Nanobody variants against a DjlA N-terminal domain-containing protein

The target is the co-chaperone DjlA N-terminal domain-containing protein from Cytophagales.

Target sequence: MIQNTETPDLYIGLGSLIYALAKVDGNFQLDEMQTAKEILAKEPHGELALYALMLREEYDETVEEAYAFAMRRFSSQRDQFDKPTQKRFLDLLQRIANAHDDVSRKEQALIDRFRRDARRLRALPSGQPSRPTPVS

Starting nanobody, numbered sequentially along its chain: QWQLVESGGGLVQAGGSLRLSCTASGFTISPYLTGWYRQTAGNEREWVAFISAKGKTVYADSVKGRFTISRDNAKNTVYLQMNSLKPEDTAVYYCATYVEVEERFEQYWGQGTPVTVSS

Co-folded model of the target and the binder:
């Protein structure tokens, strides 16, 4: 038996983030799954994002739980989660939001939140995650 | 200790059918998402289908309508029923189970079972 345990964490996070986007207006629908699958088919490791999306749907996670999970994956892989990658993920989210209907206010708010949080991750010092440390 | 063993591959004529099995040992397969992948020589593995713990299924466009993934929890086994087989379906077929441990995802793979579809 052959076992491989390699998994690109960024695409696991992306899948959870897509779930949060699809759920923000209500329950996740099969149409949204198909749309996400079609867009992800053109991405390297897109099937891993699809796996993560299915897993979050399976657990019926809240928008906030799925978003937090995604951000933890991105935080743990900050070196790989660079500015070009963040722009690519933002473009993917926008395309998914546009493909179903006009982008709702809640969908745009989630995308804007991700843009801000991703930028904050780039600005954090190396080492300890966002835990406060007394300066003086 | 955790193992996935594929079986059921072989030689079949175009238009024929095969059923692949993926049996887990050392763990219970049903709480995890399980998928089938396939690989031709010199290429990366191609995703074929997923089945979730609750039994929801998703298929690659190239196999939708021809292949069916299912699970038998009593036998600790996931199946891939392959109908209307084409020469393009010739590959080594692998099953994989995804496991989340704390903040880390790992894939567990079987050894593969070869499928040849002759014209």
């Amino acid at each position: 038996m052959i076992q491989n345990t390699e998994t690109p964490d960024l695409y696991i996070g992306l899948g959870s983030l897509i779930y949060a986007l699809a759920k923000v207006d209500g329950n996740f629908q099969l149409d949204e799954m198909q749309t996400a699958k079609e867009i992800l088919a053109k991405e390297p490791h897109g099937e891993l994002a699809l796996y993560a999306l299915m897993l979050r749907e399976e657990y019926d996670e809240t928008v906030e739980e799925a978003y937090a999970f995604a951000m933890r994956r991105f935080s743990s892989q900050r070196d790989q989660f660079d500015k070009p990658t963040q722009k690519r993920f933002l473009d993917l989210l926008q395309r998914i939001a546009n493909a179903h209907d006009d982008v709702s206010r809640k969908e745009q708010a989630l995308i804007d939140r991700f843009r801000r949080d991703a930028r904050r991750l780039r600005a954090l010092p190396s080492g300890q995650p966002s835990r406060p440390t007394p300066v003086s | 200790q955790w193992q996935l063993v594929e079986s059921g591959g072989g030689l079949v004529q175009a238009g024929g059918s095969l059923r692949l099995s993926c049996t887990a040992s050392g763990f219970t397969i049903s709480p995890y998402l399980t998928g089938w992948y396939r690989q031709t020589a010199g290429n990366e593995r191609e995703w074929v289908a997923f089945i979730s713990a609750k039994g929801k299924t998703v298929y690659a466009d190239s196999v939708k309508g021809r292949f069916t993934i299912s699970r038998d929890n009593a036998k600790n086994t996931v199946y891939l029923q392959m109908n209307s087989l084409k020469p393009e379906d010739t590959a080594v077929y692998y099953c994989a189970t995804y496991v989340e441990v704390e903040e880390r995802f790992e894939q567990y793979w079987g050894q593969g079972t070869p499928v040849t579809v002759s014209s």

Every structure and every effect on binding described here is computed rather than measured.

Problem: With the starting nanobody as the template, what does the CDR3 mutation E106L do?

Solution: It is predicted to be beneficial, and this variant becomes the template. The glutamate only grazes target T7, whereas leucine rests against target N4. An uncharged side chain may suit this edge of the site, but contacts also change elsewhere, so the cause is uncertain: binder E103 reaches target F69, and binder D61 loses its salt bridge to target K37.

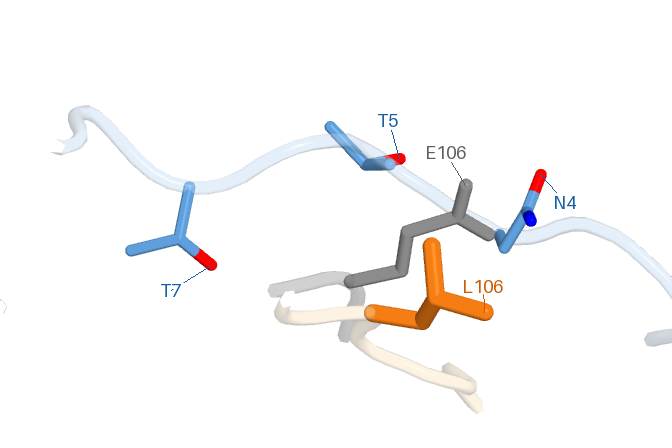
E106L beside target N4, T5 and T7, with the old side chain gray, the new one orange and target residues blue. These views use one predicted model apiece and draw its polar contacts as dashes; the discussion ignores those that don't recur across predictions.

Problem: How does S52T/Y98Q/R104S/L106F compare with the template?

Solution: Predicted binding is greatly reduced. Binder Y98 lies against target Y51, a contact that glutamine loses, and S104 gives up a salt bridge to target E6. Binder positions 52 and 106 keep their partners, so the lost ring and charge are the likelier causes.

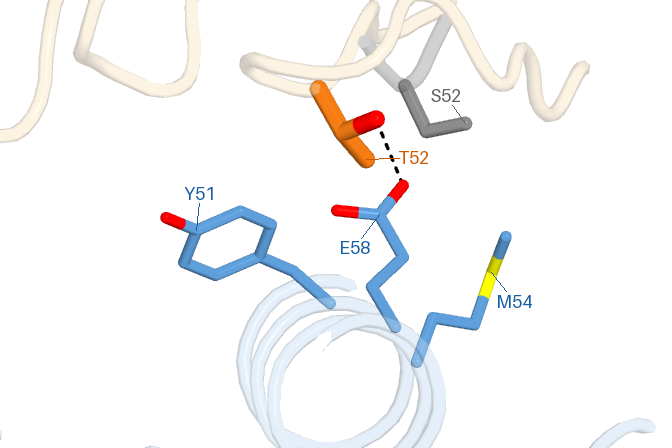
S52T with target Y51, M54 and E58.

Problem: What follows from L33I/V101T?

Solution: The pair is expected to help and joins the template. In CDR1, isoleucine keeps the contact with target Y51 and trades target M54 for L55, while binder T101 just brushes target F69. Binder Y37 also gains a hydrogen bond to target E47. Isoleucine's branching may fit this hydrophobic helix face better, though neither mutation is tested alone.

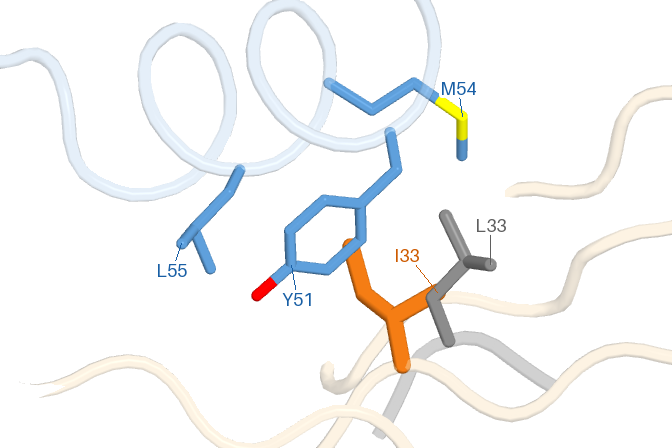
L33I with target Y51, M54 and L55.

Problem: How does K54R/F105I/L106N/Y108L fare?

Solution: It is predicted to be deleterious. Binder R54 adds a salt bridge to target E58, but I105 no longer reaches target L48 as phenylalanine does. Little changes at binder positions 106 and 108. The smaller hydrophobic side chain at 105 plausibly costs more than the new charge pair returns.

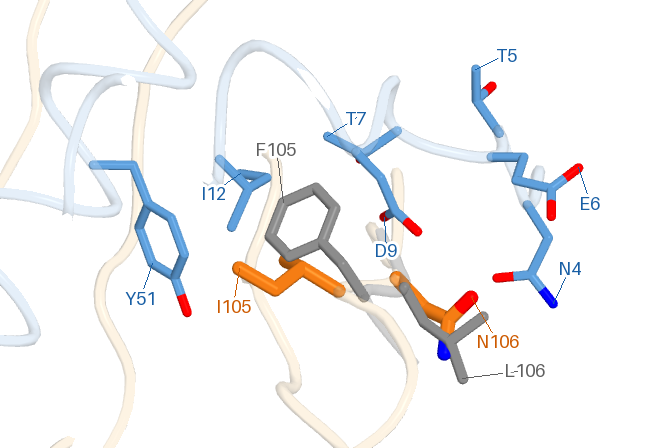
F105I/L106N near target N4, T7, I12 and Y51.

Problem: What is the effect of F50N/F105L/L106T/Y108N?

Solution: Predicted binding falls sharply. The variant cannot be placed reliably on the target, so its contacts are unknown. In the template, binder F50 and F105 both meet target Y51, and binder Y108 meets target I2. Removing these rings together probably strips away too much nonpolar surface.

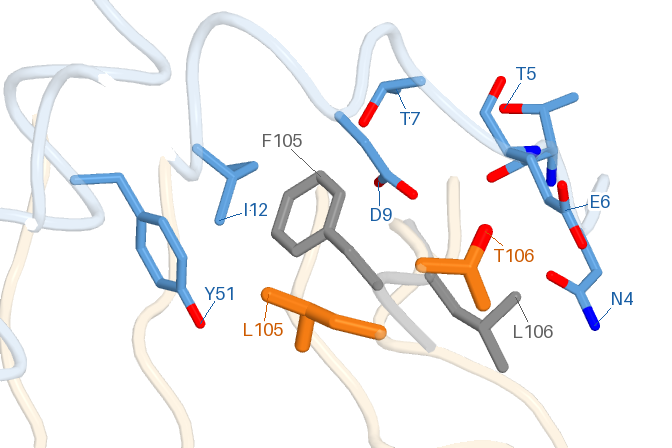
F105L/L106T laid onto the template's pose, near target N4, T7, I12 and Y51.

Problem: What happens with K54L/Y59E in CDR2?

Solution: Predicted binding is essentially unchanged, and the template stays. Binder positions 54 and 59 use their backbones to hydrogen-bond to target E58 and K37, respectively. Those bonds survive the mutations, which may explain the tolerance.

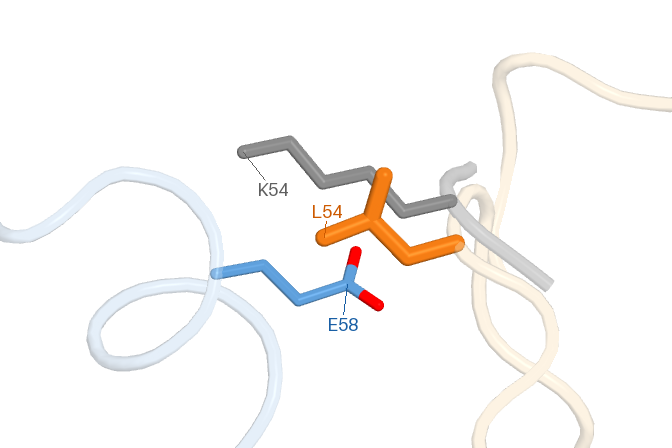
K54L beside target E58.

Problem: What does A53L do?

Solution: It is predicted to be neutral and is not kept. Leucine preserves the backbone hydrogen bond to target E58 and also leans on target Y59. An added contact need not bring a predicted gain.

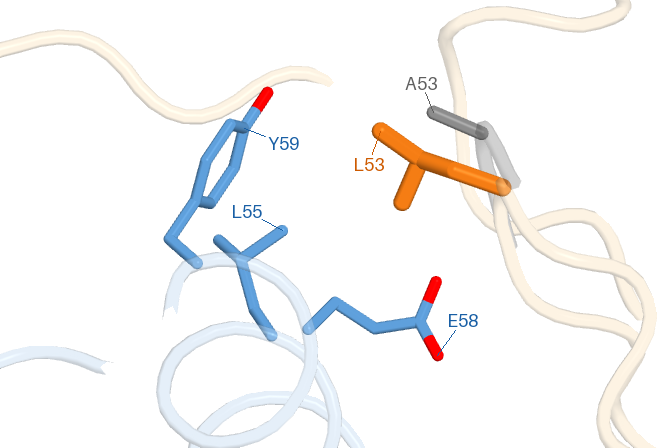
A53L with target L55, E58 and Y59.

Problem: How does I33V/S52W/R104H/Q107L compare?

Solution: This set is expected to hurt. The shorter binder V33 loses target L55, and binder L107 loses target T7. Tryptophan at 52 exchanges a hydrogen bond to target E58 for contact with target Y51 and M54, both of which binder F50 loses. The bulky ring seems to displace a well-seated neighbor.

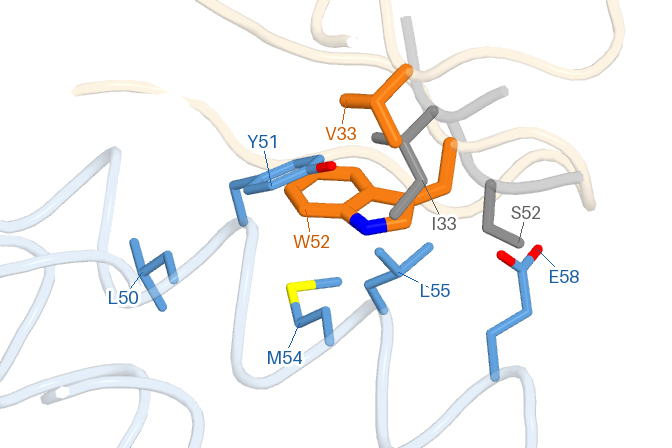
I33V/S52W with target Y51, M54, L55 and E58.

Problem: What comes of A53N/Y98M/F105R/Q107S?

Solution: It is predicted to be strongly deleterious. Binder M98 and R105 still touch target Y51, but neither reaches target L48 as the aromatic residues do, and arginine brings charge into a largely nonpolar patch. Binder N53 also loses the backbone bond to target E58. A new backbone bond from binder S107 to target N4 apparently cannot compensate.

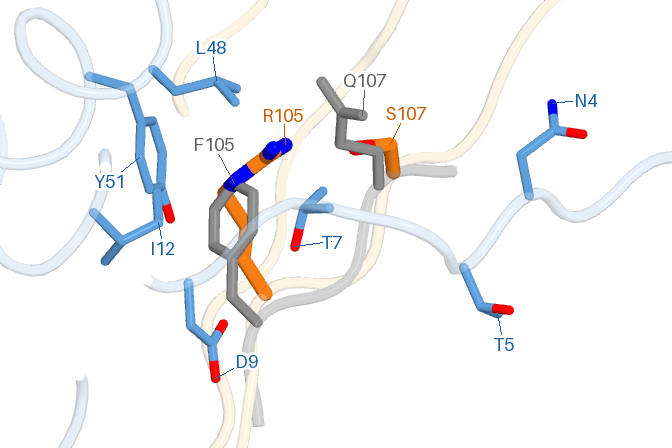
F105R/Q107S with target N4, T7, I12, L48 and Y51.

Problem: Where does K54R/G55E/E100F/Q107T rank?

Solution: Its predicted binding is far below the template's. Binder F100 keeps target F69 but loses target L55 and the salt bridge to target R56. G55E makes no lasting contact, yet it replaces a flexible glycine with an acid near target E58, so strain or repulsion is possible. The contacts do not single out a cause.

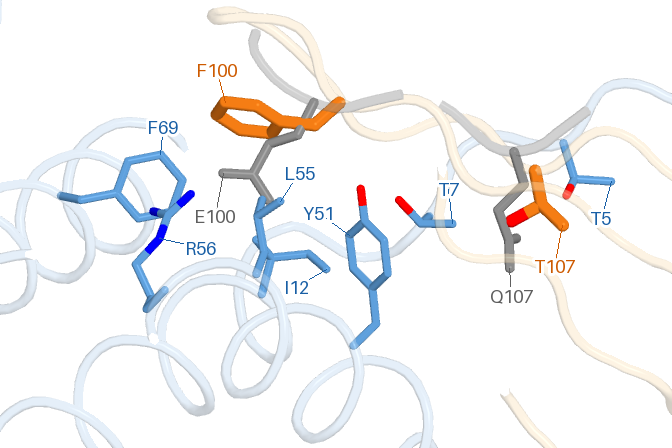
E100F/Q107T with target T5, T7, L55, R56 and F69.

Problem: What does Y98F/E100S/R104G/L106E do?

Solution: Predicted binding is improved, and this variant becomes the template. Binder F98 holds target L48 and Y51 without the hydroxyl. Binder S100 gives up the salt bridge to target R56, instead settling against target Y51 with a backbone hydrogen bond, while binder I33 gains target M54. Binder positions 104 and 106 make little contact before or after, and 106 returns to its starting glutamate. A closer fit around target Y51 may explain the gain, and the salt bridge appears dispensable.

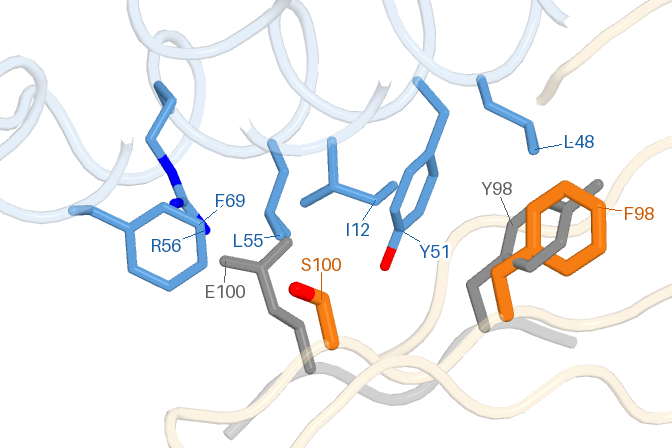
Y98F/E100S with target L48, Y51, L55, R56 and F69.

Problem: How does F98N fare on its own?

Solution: It reduces predicted binding. Asparagine still touches target Y51 but misses target L48, and farther away binder Y37 loses target E47. This isolated mutation suggests that a small polar side chain cannot fill the ring's place.

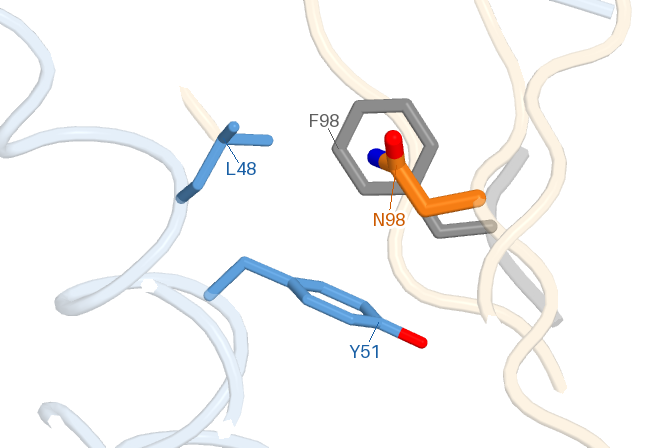
F98N with target L48 and Y51.

Problem: What is the effect of F50W?

Solution: It is expected to hurt badly. Tryptophan keeps target Y51 and hydrogen-bonds to the backbone of target E47, but loses target M54. Binder Y59 and D61 also let go of target K37. The larger ring probably pries that side of the interface apart, so being aromatic is not enough here.

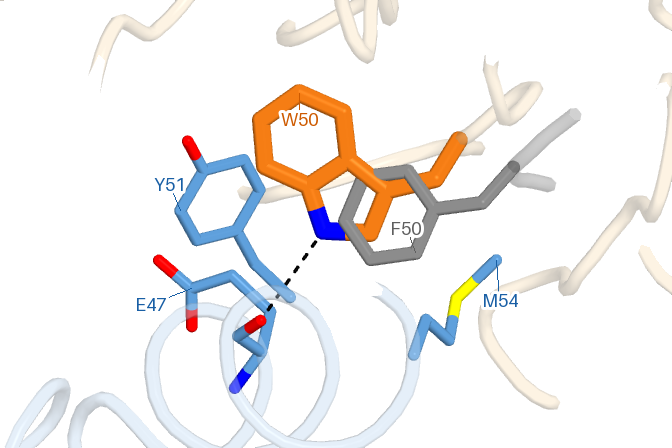
F50W with target E47, Y51 and M54.

Problem: What follows from K54N/E102W?

Solution: The pair is predicted to be neutral, leaving the template as it is. Binder N54 still hydrogen-bonds to target E58. Binder W102 trades the salt bridge to target R72 for packing against target A68 and R72, while staying on target F69. The added surface may roughly offset the lost charge pair.

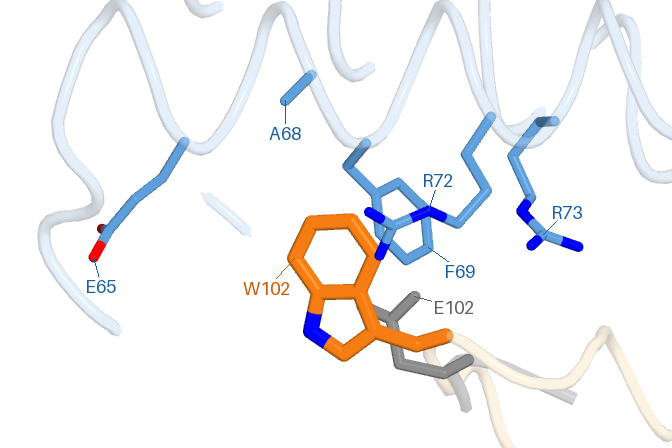
E102W with target A68, F69, R72 and R73.

Problem: How does A53S/K56R/F98L/E102N compare?

Solution: It is predicted to be deleterious. Binder R56 adds a salt bridge to target E58, but binder L98 loses target L48, and binder N102 detaches from target F69, R72 and R73. The nanobody also shifts and loses its bonds to target K37, making blame hard to assign.

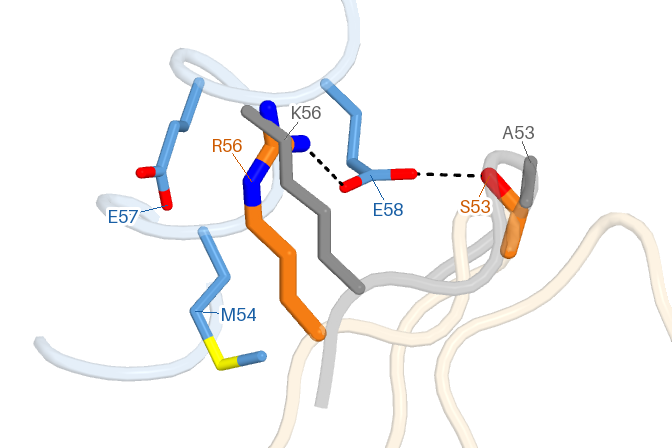
A53S/K56R with target M54, E57 and E58.

Problem: What happens with S52T/G104L/F105D/Q107H?

Solution: Predicted binding is greatly reduced, and no dependable arrangement of the complex emerges. In the template, binder F105 nestles among target P8, I12, L48 and Y51. Burying an aspartate there would be costly, which makes F105D the leading suspect, though the other mutations may contribute.

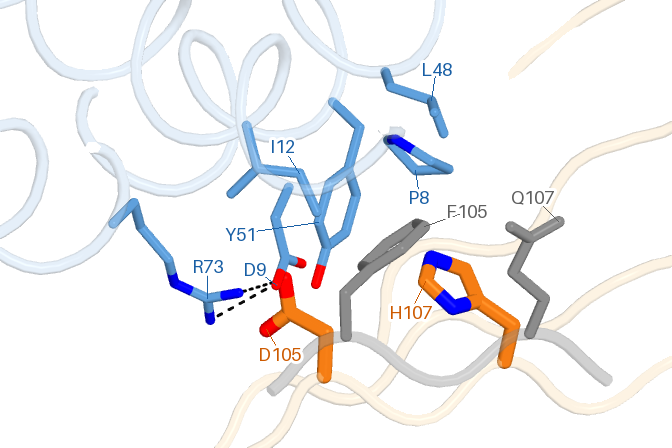
F105D/Q107H laid onto the template's pose, near target P8, I12, L48 and Y51.

The best design overall is the template produced by Y98F/E100S/R104G/L106E. It differs from the start by L33I/Y98F/E100S/V101T/R104G, its predicted binding is far better, and its interface is modelled with confidence.

Final sequence: QWQLVESGGGLVQAGGSLRLSCTASGFTISPYITGWYRQTAGNEREWVAFISAKGKTVYADSVKGRFTISRDNAKNTVYLQMNSLKPEDTAVYYCATFVSTEEGFEQYWGQGTPVTVSS

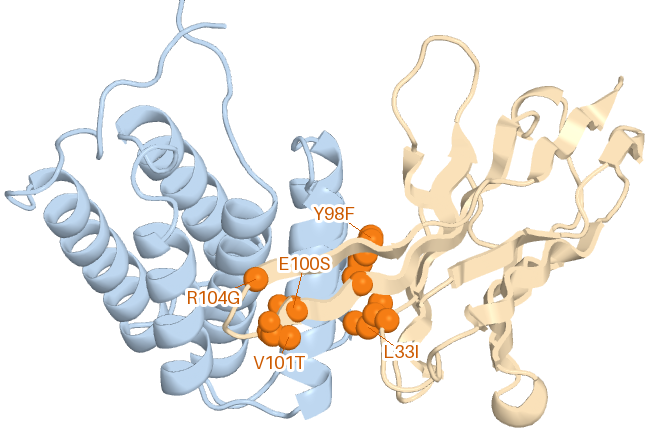
The whole final complex, with the target pale blue, the binder pale orange and side chains that differ from the start as orange spheres.

The predictions favor a snug hydrophobic cover over target Y51 and its helical neighbors L48, M54 and L55. On the binder, this means phenylalanine at 50, 98 and 105, supported by isoleucine at 33 and a small serine at 100. Polar contacts surround that core: binder Y37 with target E47, binder residues 52 to 54 with target E58, binder K56 with target E57, binder Y59 and D61 with target K37, and binder E102 with target R72.

Binder positions 53, 54, 59 and 102, which hydrogen-bond through their backbones, tolerate some replacements without predicted gain. The predictions disfavor tryptophan at 50, and probably at 52, as well as every variant that removes the ring at 50, 98 or 105, even when it adds a salt bridge elsewhere.